Biochemist: Which surface does this nanobody cover on its target, a PH domain-containing protein from Cryptosporidium?

The target sequence is: MEVQEWIRNMEAGVLAAIEMARINVLEGGGVDKELGAIEEYEKLYNKIEMLCTDQKEFHEYILGKFQGPGDSSEGFQEKIRLEKITQKLENTKEYLKECIKSEMQNVNYIETLIIMWKHS

The starting nanobody is: QVQLVESGGGLVQAGGSLRLSCAASGFTFKNYMMRWYRQAPGKEREWVAAITGRFGLTYYADSVKGRFTISRDNAKNTVYLQMNSLKPEDTAVYYCNVRSSSGYGPDYDYWGQGTQVTVSA

Backbone model:
Amino acid sequence: MEVQEWIRNMEAGVLAAIEMARINVLEGGGVDKELGAIEEYEKLYNKIEMLCTDQKEFHEYILGKFQGPGDSSEGFQEKIRLEKITQKLENTKEYLKECIKSEMQNVNYIETLIIMWKHS
Amino acid sequence: QVQLVESGGGLVQAGGSLRLSCAASGFTFKNYMMRWYRQAPGKEREWVAAITGRFGLTYYADSVKGRFTISRDNAKNTVYLQMNSLKPEDTAVYYCNVRSSSGYGPDYDYWGQGTQVTVSA
């Protein structure tokens, strides 16, 4: 329950950040529209990195709760779910880094992240 | 709160050089794109250069490419504009800018007070 609630909140938080970035890229204009998209990717990258830190801290907290004798099936499944979220966050970070470095400015790159986080 | 303080402006002859600085505080400097704008008398403010926060990618207006270099020192929370081969048309007040918000809401622009650059023929 605690891990499931954490994961649900993390996924919702990530999707909200990605959707806001998409809106900001679509509503950008003027002479710095292309810079606006790169700036939104960098803002999203920084948010994802903060969430990576929060995820690591929560995972360590959960590991501390399962230091008792034997590996329970529930504890093992919770560890796997947390590792999957950690990897998804890291993949998102690396994707955004490549978008920034490659100067990818099309909103379609943000939409790829929406698909990733809506599918499990 | 966010503060940006420009310095390094002055009077210089055409062909000369100046280096502008912008000291920043009140936000996590390394996470934010920094921009230089300029405004000549009777003209609209125009974008000059930008540098991304974490990866340091640089961008320039066509009118300054090859002459101006933007850089940053994240340890000093400072962004620089090295201006070489200055022309009278570069005469303007130069402003440092950051766009930031406290969340996912609308971004707000923060500006410094500006520093005057005057290029004499």

Structural biologist: It covers mainly two helical stretches, where charged and hydrophobic side chains mix, and an adjoining loop. Structures and outcomes are computed rather than measured, with each change in binding reflecting how a predictive model scores the interface. Numbering is sequential along each chain, not by antibody convention.

Biochemist: With the starting design as the baseline, what do T52R and G53N do?

Structural biologist: In CDR2, T52 grazes target I38 and E42, and the G53 backbone hydrogen-bonds to that glutamate. The variant ranks lower. It has no reliable pose; larger side chains may crowd this turn.

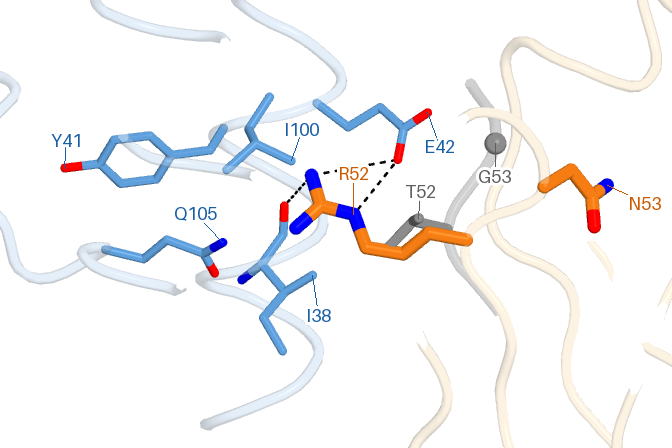
T52R and G53N near target I38 and E42, with old side chains gray, new ones orange and target residues blue. Throughout, dashed lines are the polar contacts of just the one model drawn; the text counts only contacts that most of the models share.

Biochemist: What about N31H and M33R in CDR1?

Structural biologist: The N31 backbone hydrogen-bonds to target N46, while M33 rests on target L35 and E39. Predicted binding is weaker. The placement is uncertain, but arginine may suit the leucine contact poorly.

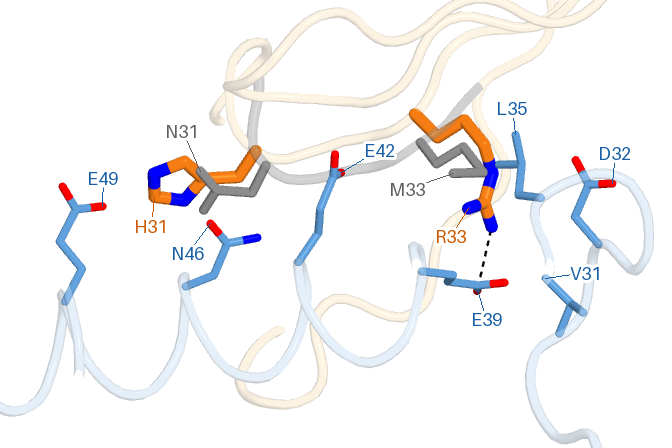
N31H and M33R near target L35, E39 and N46.

Biochemist: And N31E with F55G?

Structural biologist: N31 contacts target N46, and F55 in CDR2 lies against target Y45, K97 and I100. This is a poorer predicted binder. No dependable pose emerges, though glycine presumably forfeits the ring's hydrophobic packing.

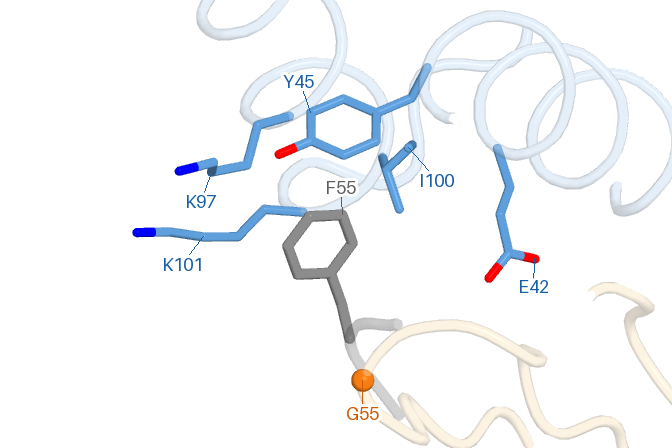
F55G beside target Y45, K97 and I100.

Biochemist: How do R54T and D107E fare?

Structural biologist: R54 in CDR2 contacts target E42, Y45 and N46 and salt-bridges to E49. D107 in CDR3 pairs with target K43 but sits near the like-charged E40. The variant ranks higher and becomes the baseline.

T54 keeps the hydrogen bonds to target E42 and N46 without the salt bridge, and E107 has no steady partner. Binder T52 and F55 gain hydrogen bonds to target E42, and binder A50 meets target L35, while N31 lets go of the target. Threonine may let CDR2 settle closer, although either edit could be responsible.

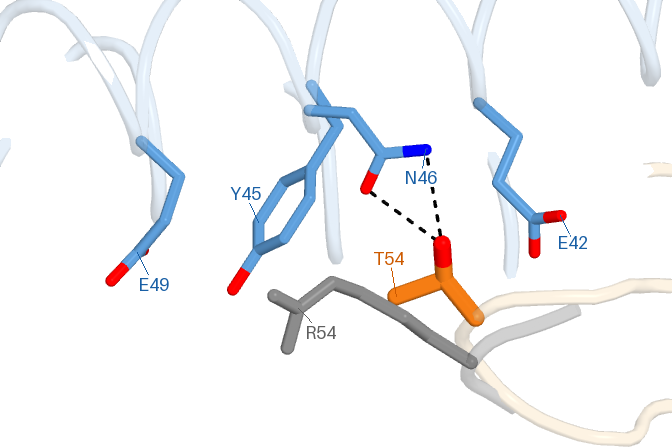
R54T with target E42, Y45, N46 and E49.

Biochemist: What happens with F55L and L57Y?

Structural biologist: Both CDR2 residues touch target I100 and K101, and F55 also reaches target E42, Y45 and K97. The modelled interaction gets stronger, so both edits join the baseline. L55 lies on target Y45 and K97, Y57 covers target I100 and K101, and binder Y59 gains a hydrogen bond to the target's I100 backbone. Moving the aromatic bulk along the loop may improve the fit.

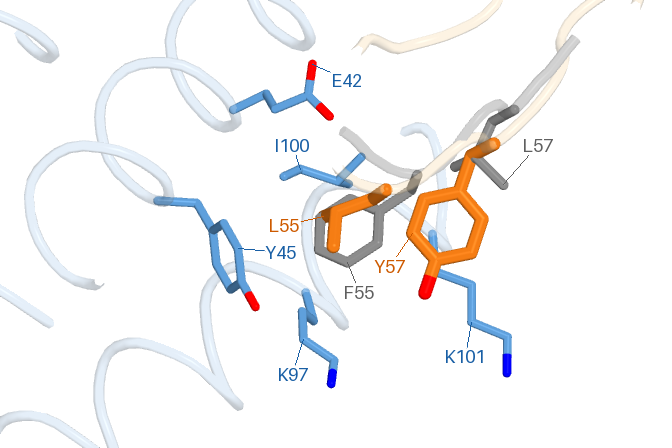
F55L and L57Y against target Y45, K97, I100 and K101.

Biochemist: And M33Y with Y59W?

Structural biologist: M33 touches target L35, I38 and E39. Y59 in CDR2 contacts target I38 and E103, besides making that hydrogen bond. Predicted binding is far weaker. The pose is unresolved, but both replacements are bulkier, and tryptophan lacks tyrosine's hydroxyl, which may matter.

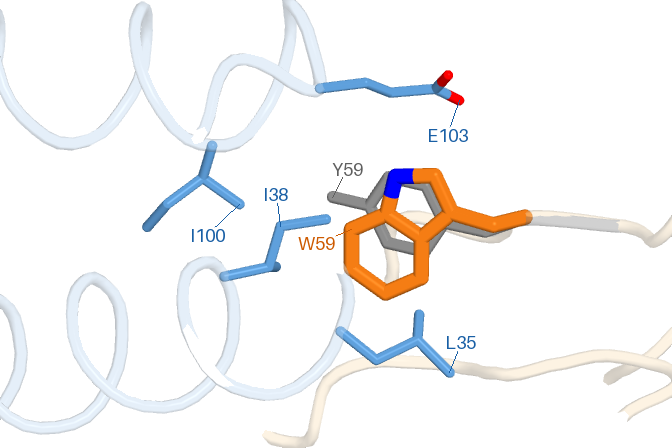
Y59W overlaid on the baseline pose near target I38, I100 and E103.

Biochemist: What of Y57W and E107Y?

Structural biologist: Y57 covers target I100 and K101, and in this baseline E107 salt-bridges to target K43. The variant ranks far lower. Yet W57 additionally reaches target K97, and Y107 hydrogen-bonds to target E40 and K43. Losing the charge pair may hurt, but the contacts don't explain so large a drop.

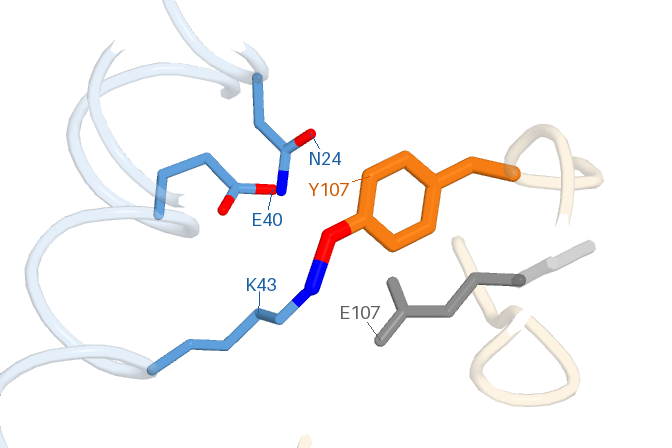
E107Y near target N24, E40 and K43.

Biochemist: How about T54Y with Y57M?

Structural biologist: T54 hydrogen-bonds to target E42 and N46, while Y57 rests on target I100 and K101. This variant is inferior by the score. M57 keeps those partners, but Y54 loses the hydrogen bond to target N46, and binder L55 shifts off target K97. The lost bond or altered packing could account for it.

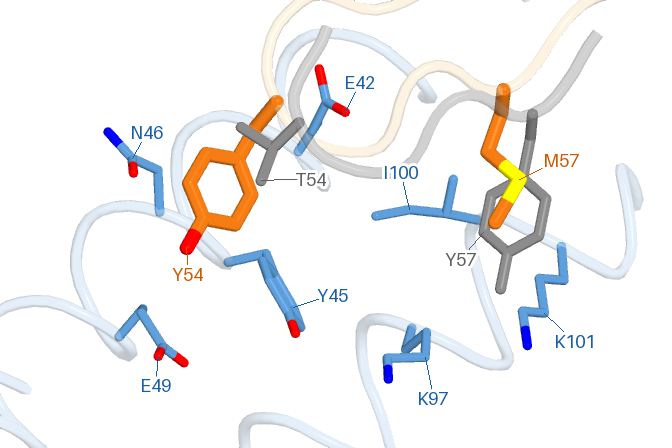
T54Y and Y57M with target E42, N46, I100 and K101.

Biochemist: What do R35Y and G53K do?

Structural biologist: R35 in CDR1 leans on target L35 and salt-bridges to E39, and the G53 backbone bonds to target E42. The modelled interaction gets much weaker. There is no trustworthy pose; plausibly tyrosine sacrifices the charge pair while lysine crowds the turn.

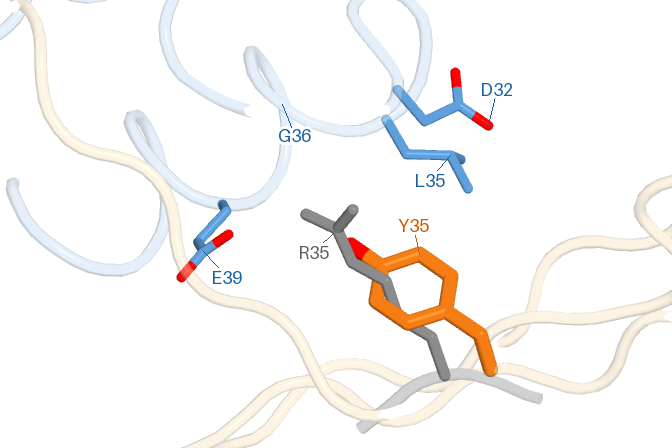
R35Y near target D32, L35 and E39.

Biochemist: And T52H with L55Q?

Structural biologist: T52 and the L55 backbone hydrogen-bond to target E42, and the leucine side chain meets target Y45 and K97. This is a far poorer predicted binder. Its contacts are uncertain, but histidine may disturb the hydrogen bonding, and glutamine may be too polar.

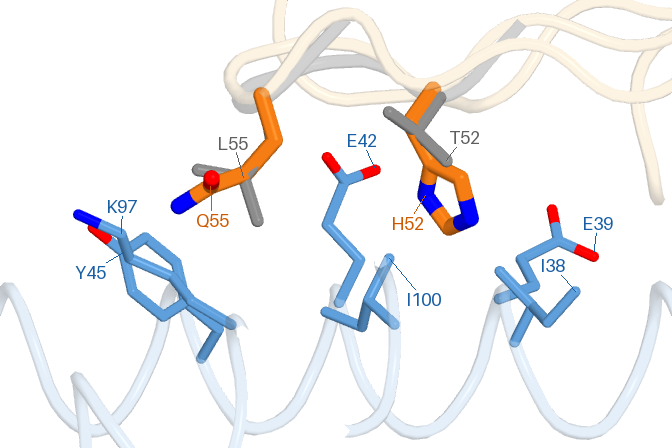
T52H and L55Q overlaid on the baseline pose near target E42, Y45 and K97.

Biochemist: What about T54K and L55F?

Structural biologist: Both old residues bond to target E42, with T54 also reaching target N46, and L55 target Y45 and K97. The variant ranks lower. K54 salt-bridges to target E49 but loses N46, F55 adds target I100, and binder R99 pairs with target D32. The added contacts apparently don't make up for the fit of the smaller pair.

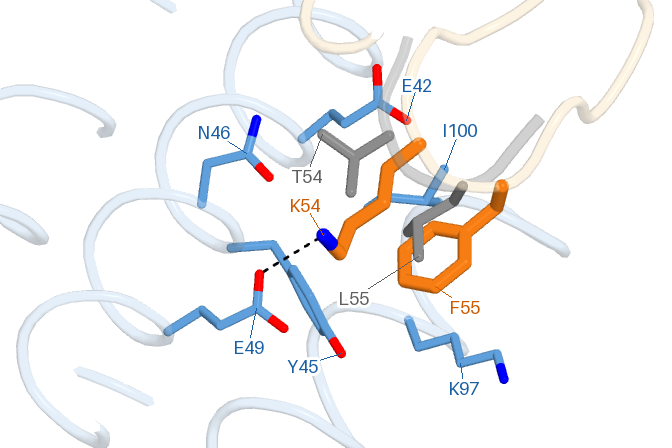
T54K and L55F with target Y45, N46, E49 and I100.

Biochemist: How do L55K and Y59F fare?

Structural biologist: L55 sits against target Y45 and K97, and Y59 bonds to the target's I100 backbone. Predicted binding is much weaker. No clear pose results, though lysine could repel target K97, and phenylalanine has no hydroxyl to offer.

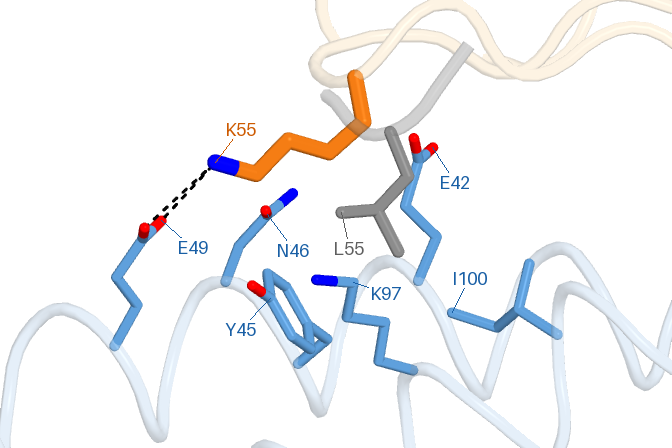
L55K near target Y45, K97 and I100.

Biochemist: And L55D with Y57D?

Structural biologist: Together, L55 and Y57 cover target Y45, K97, I100 and K101. The variant is far inferior by the score. It cannot be placed reliably. Despite the nearby lysines, this patch probably favors hydrophobic contact, which their long carbon chains also provide.

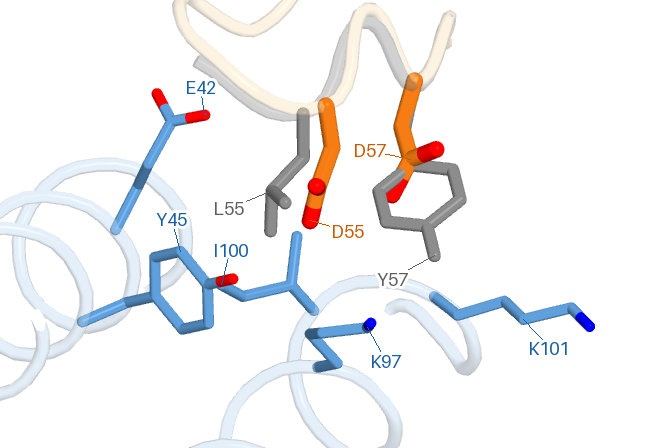
L55D and Y57D overlaid on the baseline pose near target Y45, K97, I100 and K101.

Biochemist: What happens with Y32N and S100V?

Structural biologist: Neither Y32 in CDR1 nor S100 in CDR3 steadily touches the target. The variant is a better predicted binder and becomes the baseline. The new residues make no steady contact either, but binder R99 now meets target G30, and binder D109 meets target V31. The effect may be indirect, through loop shape.

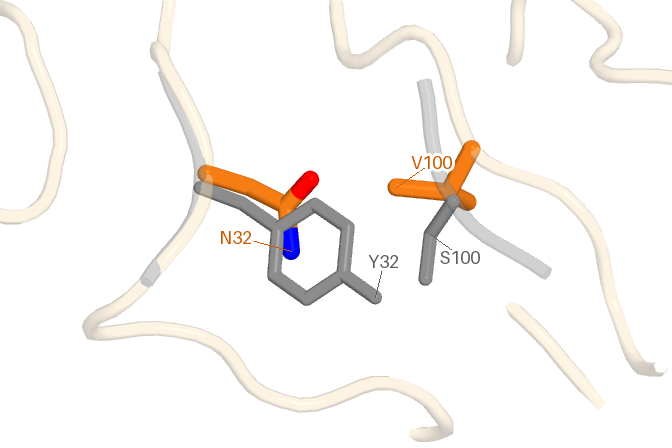
Y32N and S100V, with no target residue close enough to draw.

Biochemist: And T54P with Y57K?

Structural biologist: T54 hydrogen-bonds to target E42 and N46, and Y57 lies over target I100 and K101. This variant ranks much lower. Its pose is uncertain, but proline lacks a backbone NH to donate, and lysine may repel target K101.

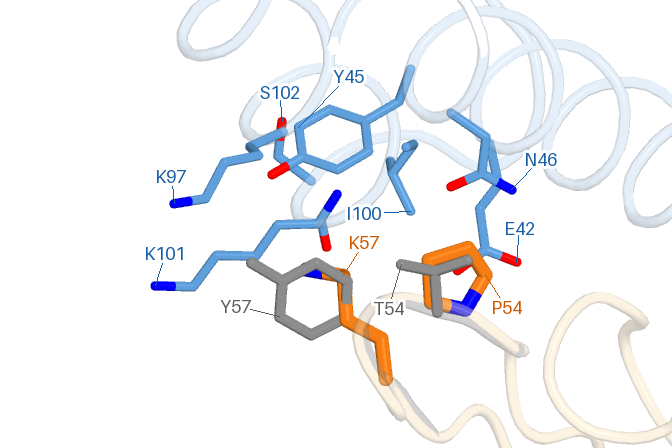
T54P and Y57K overlaid on the baseline pose near target E42, N46, I100 and K101.

Biochemist: Which design is best overall?

Structural biologist: The one carrying Y32N, R54T, F55L, L57Y, S100V and D107E. It ranks far higher than the start, with a confidently predicted interface.

Its sequence is: QVQLVESGGGLVQAGGSLRLSCAASGFTFKNNMMRWYRQAPGKEREWVAAITGTLGYTYYADSVKGRFTISRDNAKNTVYLQMNSLKPEDTAVYYCNVRVSSGYGPEYDYWGQGTQVTVSA

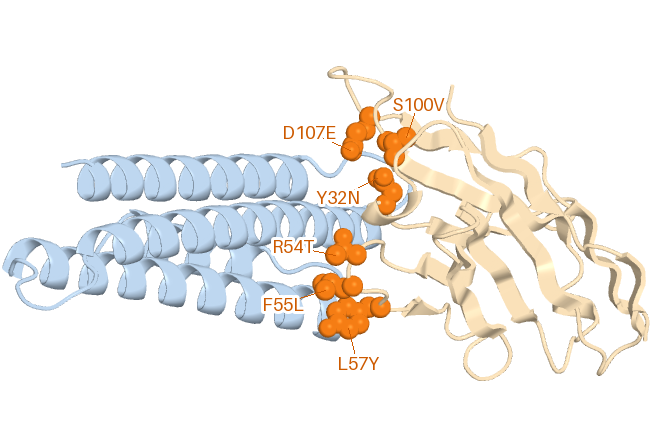
The final complex, with the target pale blue, the binder pale orange and side chains differing from the start as orange spheres.

Biochemist: So what does this target want from a binder?

Structural biologist: The predictions favor a compact CDR2 turn, with T52, G53, T54 and the L55 backbone hydrogen-bonding to target E42. Beside it, they favor leucine at 55 and tyrosines at 57 and 59, covering target I38, Y45, K97, I100 and K101. Binder M33, W47 and A50 supply hydrophobic contact with target L35, while binder R35 and E107 complement target E39 and K43. Binder Y37, R99, D109 and W111 meet the target loop from G30 to D32, perhaps helped by the binder's N32 and V100.

Because the edits come in pairs, individual preferences are inferences. Still, the predictions argue against bulk at binder positions 33 and 52 to 54, proline at 54, glycine or polar side chains at 55, charge at 57, and giving up the tyrosine at 59 or the salt bridges from 35 and 107.